User: What chemical problem does this site pose? The target is a VVA1548-family CRISPR-associated protein from Pseudomonadota, and the binder is a nanobody.

Target: MTLWLVTRHAGALEWLARRGLQGGRIVPHLDPAWIQAGDRVVGTLPVQLVAAVCARGARYEHLSVMLPAELRGRELSADTLERHGARLEPYYAERIAAVRR

Starting nanobody: QVQLVESGGGLVQAGGSLRLSCAVSGRTVSTPHMGWFRQAPGKEREFVAGIIRRSGVTYVADSAKGRFTISRDNAKNSVYLQMDSLKPEDTALYYCAAGARVIIGPVGSPEFYEYWGQGTQVTVSS

Structure prediction before any mutation:
């Protein structure tokens, strides 16, 4: 199925390529309507999009990194990401059923 | 309350196969995700495989990829771990785990799972 790399940051894309994740569809924002069962989604999605990806039968992998506060929000090189322990971490999220109104 | 009972462990020679089963008992809240962990003596418990029961989406640790398959039978309220091409390094106590209230988290983390079985021993001889 399709590999989705959800980022526009060159450092993240380079870091992913070092891990053998090259090719696929590179997008700055994910529309959940694109996702089919068996797809693989990699990024730093907000929780509601992670839940939407999982609900469509796809795997989500989070680009996890422990950054000191002064580095948060900056575009970081692949080397900086690696030095701060960047890893791909499979995450699951589920939307709580809408029984509350 | 949820109870998990593992079965299917045993002694097997290297290159052999085993199939572990985990039966979920109790008339309680559903367990939408389940997994298998293992622990060898002197080591930390490690994730082996997991499954989202509704969608059938599976996750397999790199050490088991291509050799182990997790599956489900929702009618029997059970999950299975098919272990092929077994190696001595696979020797461990294998635990079934289930989540019910935790609906977000890393699939490979023990904190994603609230209920745990007693474990079934798998021993792989060379």
């Amino acid at each position: 199925m399709t590999l989705w790399l959800v980022t526009r940051h060159a450092g993240a894309l380079e870091w992913l390529a070092r891990r053998g994740l090259q090719g696929g569809r590179i997008v700055p924002h994910l529309d959940p309507a694109w996702i089919q069962a068996g797809d693989r989604v990699v990024g730093t999605l907000p929780v509601q999009l992670v839940a939407a990806v999982c609900a469509r039968g796809a795997r989500y992998e989070h680009l996890s990194v422990m950054l000191p506060a002064e580095l948060r929000g900056r575009e970081l090189s692949a080397d900086t990401l690696e030095r701060h322990g960047a890893r791909l971490e499979p995450y699951y999220a589920e939307r709580i059923a809408a029984v509350r109104r | 309350q949820v109870q998990l009972v593992e079965s299917g462990g045993g002694l097997v020679q290297a290159g052999g196969s085993l199939r572990l089963s985990c039966a979920v008992s109790g008339r309680t809240v559903s367990t939408p995700h389940m997994g298998w962990f293992r622990q060898a003596p002197g080591k930390e418990r490690e994730f082996v495989a997991g499954i989202i029961r509704r969608s059938g989406v599976t996750y397999v640790a790199d050490s088991a990829k291509g050799r182990f398959t997790i599956s489900r039978d929702n009618a029997k309220n059970s999950v299975y771990l098919q272990m092929d091409s077994l190696k001595p390094e696979d020797t461990a106590l294998y635990y079934c785990a289930a989540g019910a209230r935790v609906i977000i988290g890393p699939v490979g983390s023990p904190e994603f799972y609230e209920y745990w079985g007693q474990g079934t021993q798998v021993t792989v001889s060379s």

Reply: The site includes a strand whose backbone offers hydrogen bonds amid aromatic, aliphatic and charged side chains. A binder has to cover the greasy surfaces while satisfying the polar groups it takes out of water. All structures and outcomes here are computed predictions about the interface, not measurements. Numbering is sequential along each chain and follows no antibody scheme.

User: In the binder's CDR3 loop, I103 pairs its backbone with target E94 and rests against E94 and I96. Is it true that I103→L leaves binding unaffected?

Reply: No, predicted binding drops, so the starting design remains the parent sequence, the best so far and the base for each new candidate. No reliable bound arrangement emerges. The two side chains are isomers, which suggests that shape matters here.

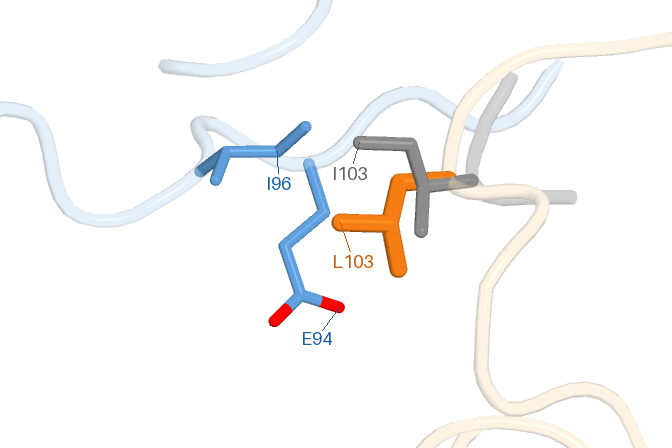
I103→L beside target E94 and I96, with the old side chain gray, the new one orange and target residues blue. Dashes in these pictures mark polar contacts in a single prediction; the text follows the consensus of the predictions, so the two can differ.

User: Binder P106 lies against target E89 and Y91. Would P106→I hurt how the nanobody sticks?

Reply: No, it is predicted to help, and I106 enters the parent sequence. It keeps the contact with target Y91 but not E89, while binder I104 loses touch with target V47. These contacts don't explain the gain.

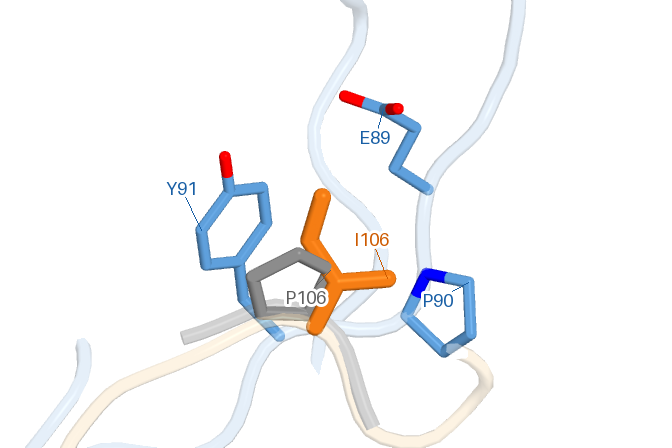
P106→I with target E89, P90 and Y91.

User: Binder I52, in CDR2, touches target Y92, and binder I104 touches target A93. How does I52→M with I104→L stack up against the parent sequence?

Reply: Ahead in predicted binding, and both mutations carry forward. M52 stays on target Y92, while L104 reaches target V47 as well as A93. Binder H33 now meets target Y92, binder R53 forms a salt bridge with target E94, and binder S55 hydrogen-bonds to the backbone of target C54. The reshaped hydrophobic side chains may seat the loops better, though neither can be credited alone.

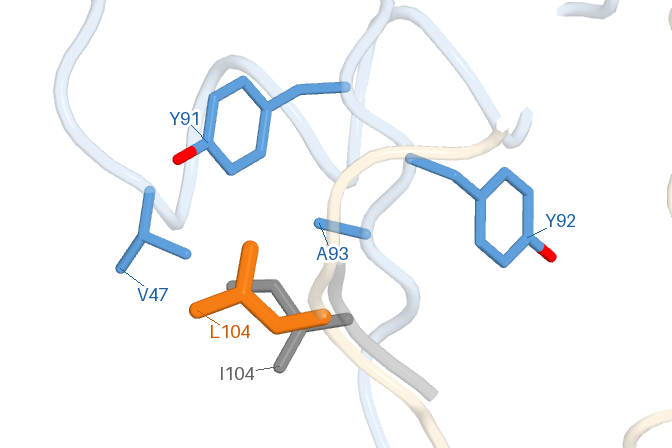
I104→L with target V47, Y91, Y92 and A93.

User: Is binding unchanged by I103→R, which puts a charge where the isoleucine meets target E94 and I96?

Reply: Yes, essentially, in the prediction, so I103 stays. Arginine keeps the backbone bond and both packing contacts and adds a salt bridge to target E94, but binder S55 loses its hydrogen bond. The gain and loss may cancel, or the bridge may be worth little in water.

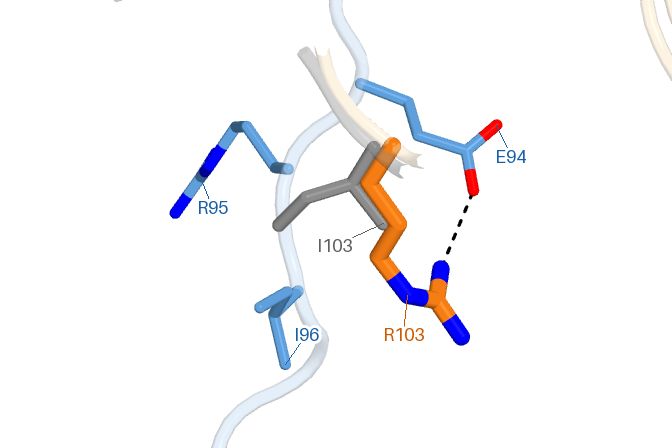
I103→R with target E94, R95 and I96.

User: Binder Y59 leans on target R59 and P90 and hydrogen-bonds to the backbone of target Y91. Binder V107 pairs backbones with target P90. Would Y59→F with V107→T hurt?

Reply: Yes, predicted binding falls sharply, with no dependable placement on the target, and both are dropped. One mutation removes a hydroxyl and the other replaces a methyl with one. Threonine may be too polar for this stretch of interface, but their effects aren't separated.

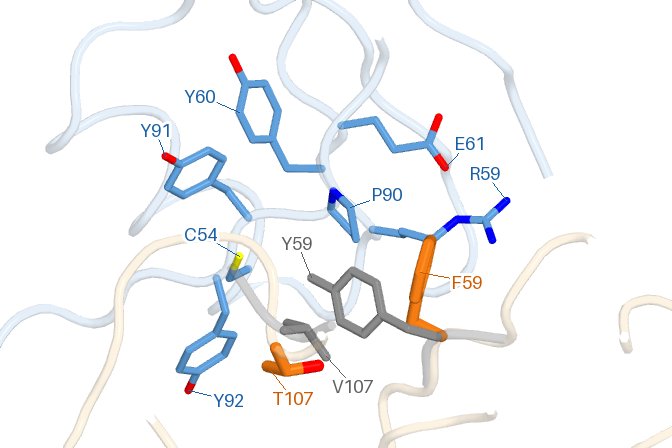
Y59→F and V107→T laid onto the parent sequence's pose, near target R59, P90, Y91 and Y92.

User: How does Y59→H with I103→F compare, changing that same tyrosine and the isoleucine beside target E94 and I96?

Reply: It is predicted to come out ahead and becomes the parent sequence. H59 still touches target R59 and P90, without the bond to Y91, and F103 keeps the isoleucine's contacts. Packing against target P90 passes from binder I106 to V107, and binder S55 loses its hydrogen bond. Binder K65 also no longer sits close to target R59, so reduced repulsion may contribute. The tyrosine hydroxyl appears dispensable.

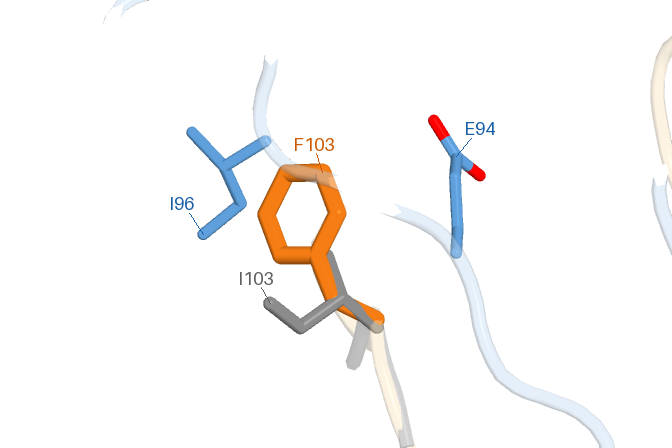
I103→F with target E94 and I96.

User: Binder M52 and I106 rest on target Y92 and Y91, respectively. Is it true that M52→V with I106→L makes no difference?

Reply: No, modelled binding is far weaker, no convincing complex forms, and neither is kept. Valine may be too short at 52, or leucine's branching may fit poorly at 106.

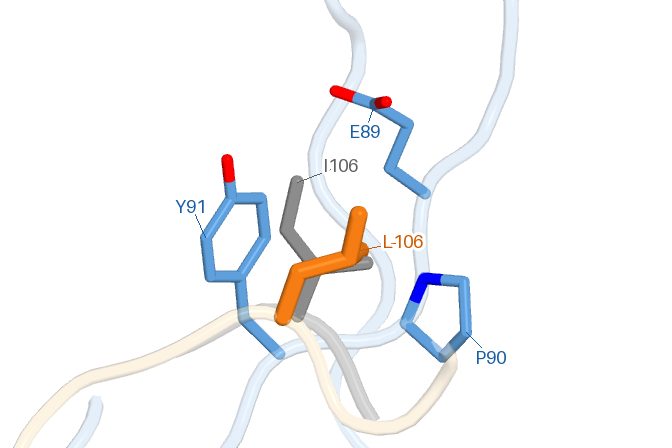
I106→L with target E89, P90 and Y91.

User: Binder F103 covers target E94 and I96, while binder G108 only grazes target P90. Would F103→I with G108→T hurt?

Reply: Yes, it's predicted to hurt, so the parent sequence stands. T108 settles against target P90, and I103 keeps its backbone bond but packs only against target I96. Binder R53 and R54 lose their salt bridges to target E94, and binder V57 loses contact with target A58. Those losses plausibly outweigh the added contact.

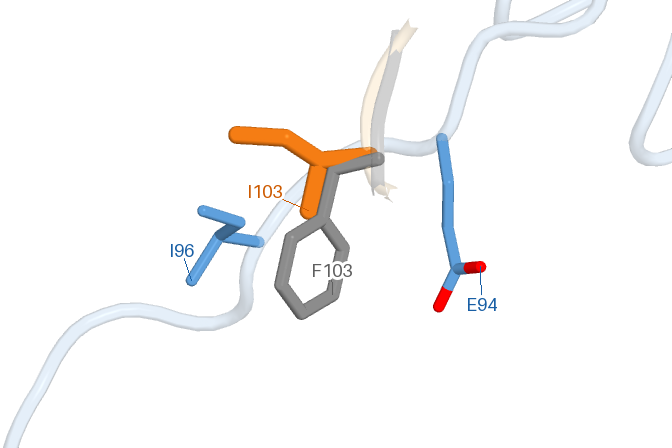
F103→I with target E94 and I96.

User: Binder H33, in CDR1, and M52 both touch target Y92. Where does H33→F with M52→I stand?

Reply: Far behind in predicted binding, with no trustworthy pose, so it is discarded. Earlier designs accommodate I52, which casts suspicion on the larger, nonpolar ring at 33, although that mutation isn't isolated.

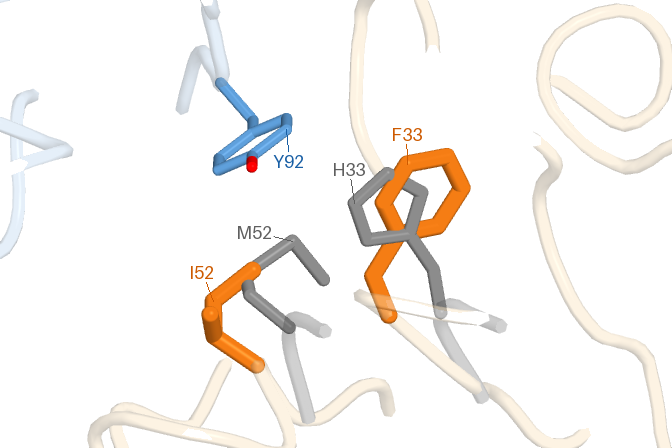
M52→I and H33→F around target Y92.

User: Binder T31 has no consistent target contact. Does T31→D leave binding unaffected when paired with F103→I, beside target E94 and I96?

Reply: Yes, computed binding is about the same, and the parent sequence is retained. D31 finds no steady partner either. I103 keeps the phenylalanine's contacts, though binder R54 loses its bridge to target E94. That loss may be tolerable while binder R53 still supplies one.

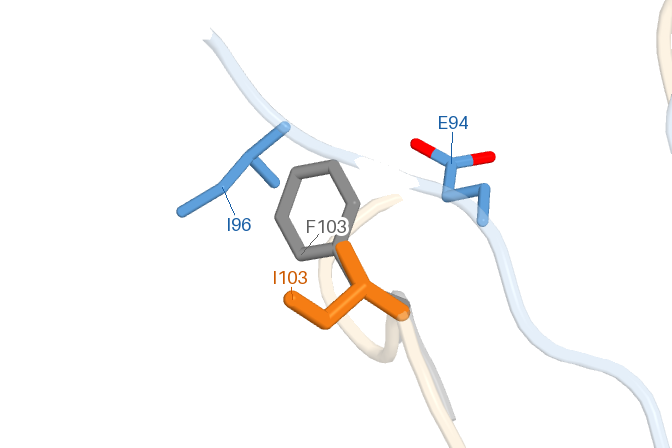
F103→I beside target E94 and I96.

User: Binder S55 brushes target C54 and G57, and binder G105 pairs backbones with target Y92. Would S55→K with G105→A weaken binding?

Reply: No, the prediction shows no real effect, and neither is adopted. K55 lies against target G57, and A105 preserves the backbone bond, so there seems to be room for a methyl group.

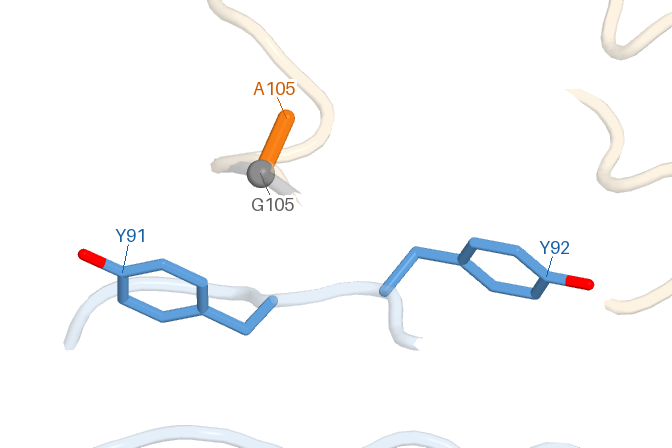
G105→A with target Y91 and Y92.

User: Binder M52 contacts target Y92, and the backbone of binder T58 hydrogen-bonds to target R59. How does M52→F with T58→I fare?

Reply: It is predicted to trail the parent sequence by a wide margin and is set aside, with no clear binding mode. A rigid ring may crowd target Y92 where methionine can bend, but losing threonine's hydroxyl could also matter.

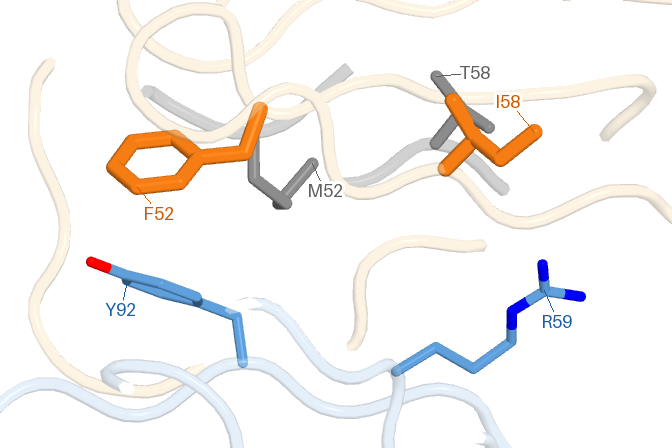
M52→F and T58→I with target R59 and Y92.

User: Binder T31 lacks a steady partner, and binder S55 only skims target C54 and G57. Is it true that T31→D with S55→A changes nothing?

Reply: No, predicted binding rises, and both join the parent sequence. D31 still makes no steady contact, while binder A55 lightly touches the target's C54, A55 and G57. Such faint contacts don't account for the improvement.

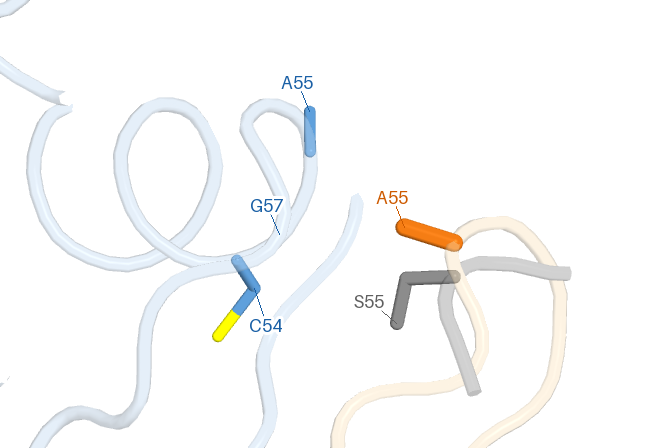
Binder S55→A with target C54, A55 and G57.

User: Binder R53 forms a salt bridge with target E94, and binder T58 now hardly reaches target R59. Would R53→W with T58→V hurt?

Reply: Yes, it's predicted to hurt badly, leaving no reliable pose, and neither is kept. Tryptophan adds bulk and cannot pair charges with glutamate, a likely cause, though valine may contribute.

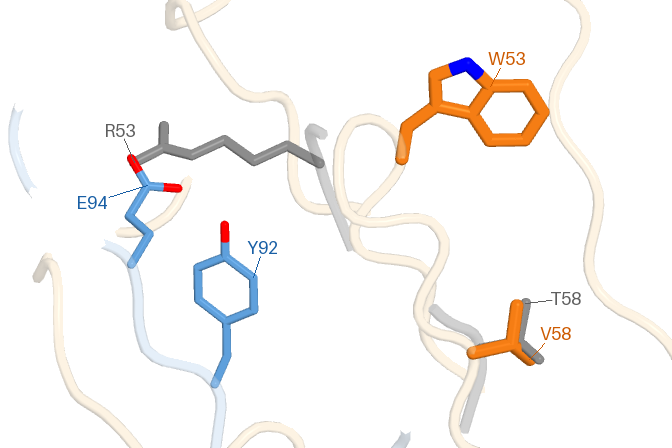
R53→W and T58→V laid onto the parent sequence's pose, with target Y92 and E94.

User: How does F103→I alone, at the contact with target E94 and I96, measure up?

Reply: Roughly level in predicted binding, so F103 stays. Isoleucine makes the same backbone bond and touches the same residues, suggesting that an aromatic ring isn't required.

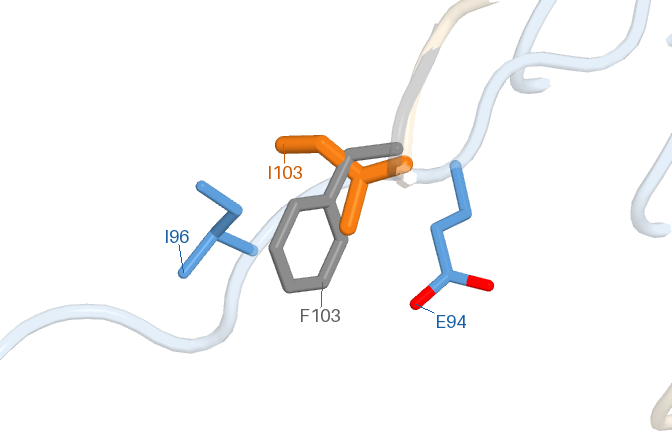
F103→I next to target E94 and I96.

User: Binder R54 also forms a salt bridge with target E94. Is binding unaffected by R54→K?

Reply: Yes, it is expected to be essentially unchanged, and R54 remains. Lysine keeps the bridge and also lies against target E94, so the positive charge probably matters more than the group carrying it.

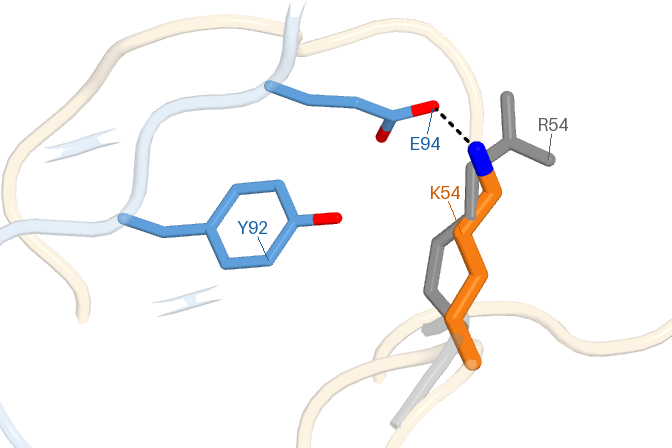
R54→K with target Y92 and E94.

User: Binder R53 pairs charges with target E94, and binder G105 pairs backbones with target Y92. Would R53→H with G105→K do harm?

Reply: Yes, a large loss of binding is predicted, with no credible complex, so the candidate is dropped. Histidine is shorter than arginine and mostly neutral, while lysine may crowd the paired backbones. Either could be responsible.

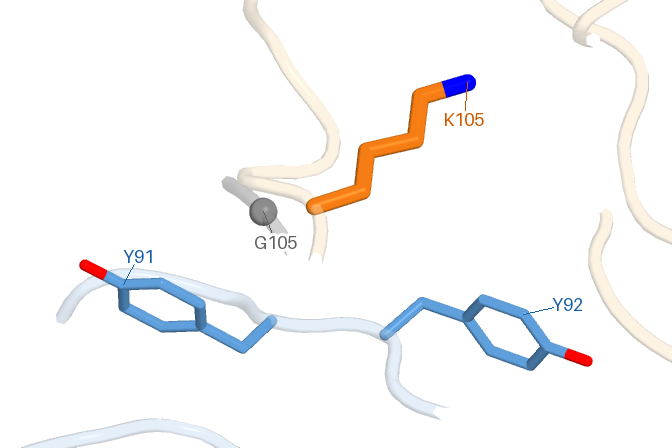
G105→K with target Y91 and Y92.

User: Binder G108 makes only glancing contact with target P90. How does G108→T alone stack up?

Reply: Ahead in predicted binding, making it the parent sequence. T108 rests against target P90, and binder R54 gains packing against target E94. Threonine probably covers proline surface that glycine cannot reach. The same mutation loses when paired with F103→I in an earlier parent sequence, so its effect seems to depend on context.

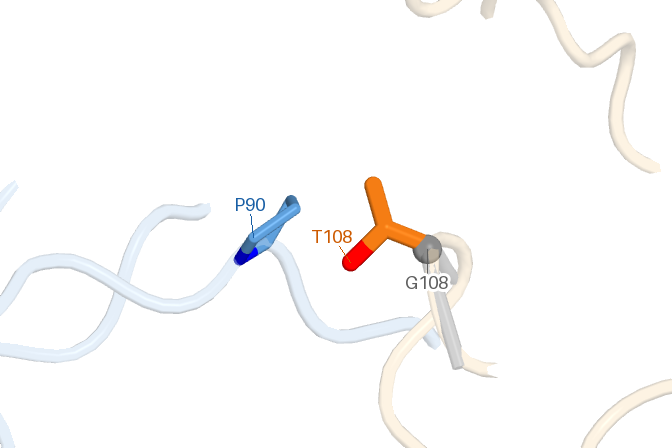
G108→T with target P90.

User: Which design is best overall, and what does this target want from a binder?

Reply: That G108→T candidate is best, with predicted binding far better than the start. It also carries T31→D, I52→M, S55→A, Y59→H, I103→F, I104→L and P106→I.

Its sequence: QVQLVESGGGLVQAGGSLRLSCAVSGRTVSDPHMGWFRQAPGKEREFVAGIMRRAGVTHVADSAKGRFTISRDNAKNSVYLQMDSLKPEDTALYYCAAGARVFLGIVTSPEFYEYWGQGTQVTVSS

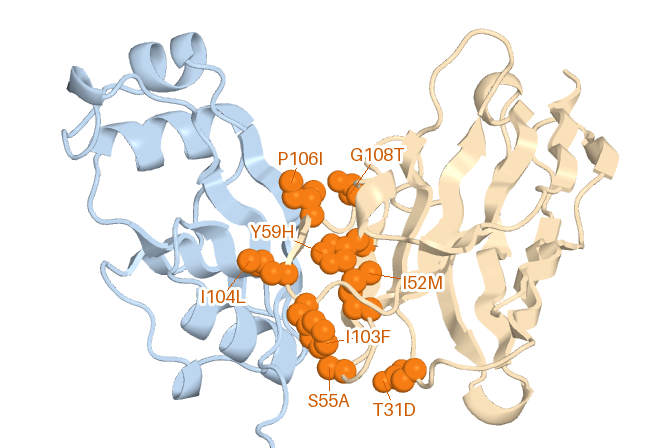
The whole final complex, with the target pale blue, the binder pale orange and side chains that differ from the start as orange spheres.

The predictions favor a CDR3 that pairs with the target's strand, with the backbones of binder 103, 105 and 107 bonding to target E94, Y92 and P90. Mostly nonpolar packing surrounds those bonds: binder L104 on target V47 and A93, binder I106 on target E89 and Y91, and binder V107 and T108 on target P90. Binder 103 accepts phenylalanine, isoleucine or arginine, and 105 accepts glycine or alanine.

They also favor binder H33, M52 and F112 around target Y92, binder V57 and H59 against target R59, and positive charges facing target E94, with arginine at binder 53 and arginine or lysine at 54.

Leucine at binder 103 is disfavored on its own. The other warnings come from paired mutations and are less certain: in the binder, avoid removing the charge at 53, valine or phenylalanine at 52, phenylalanine at 33 or 59, nonpolar replacements for T58, a long side chain at 105, leucine at 106 and a polar side chain at 107.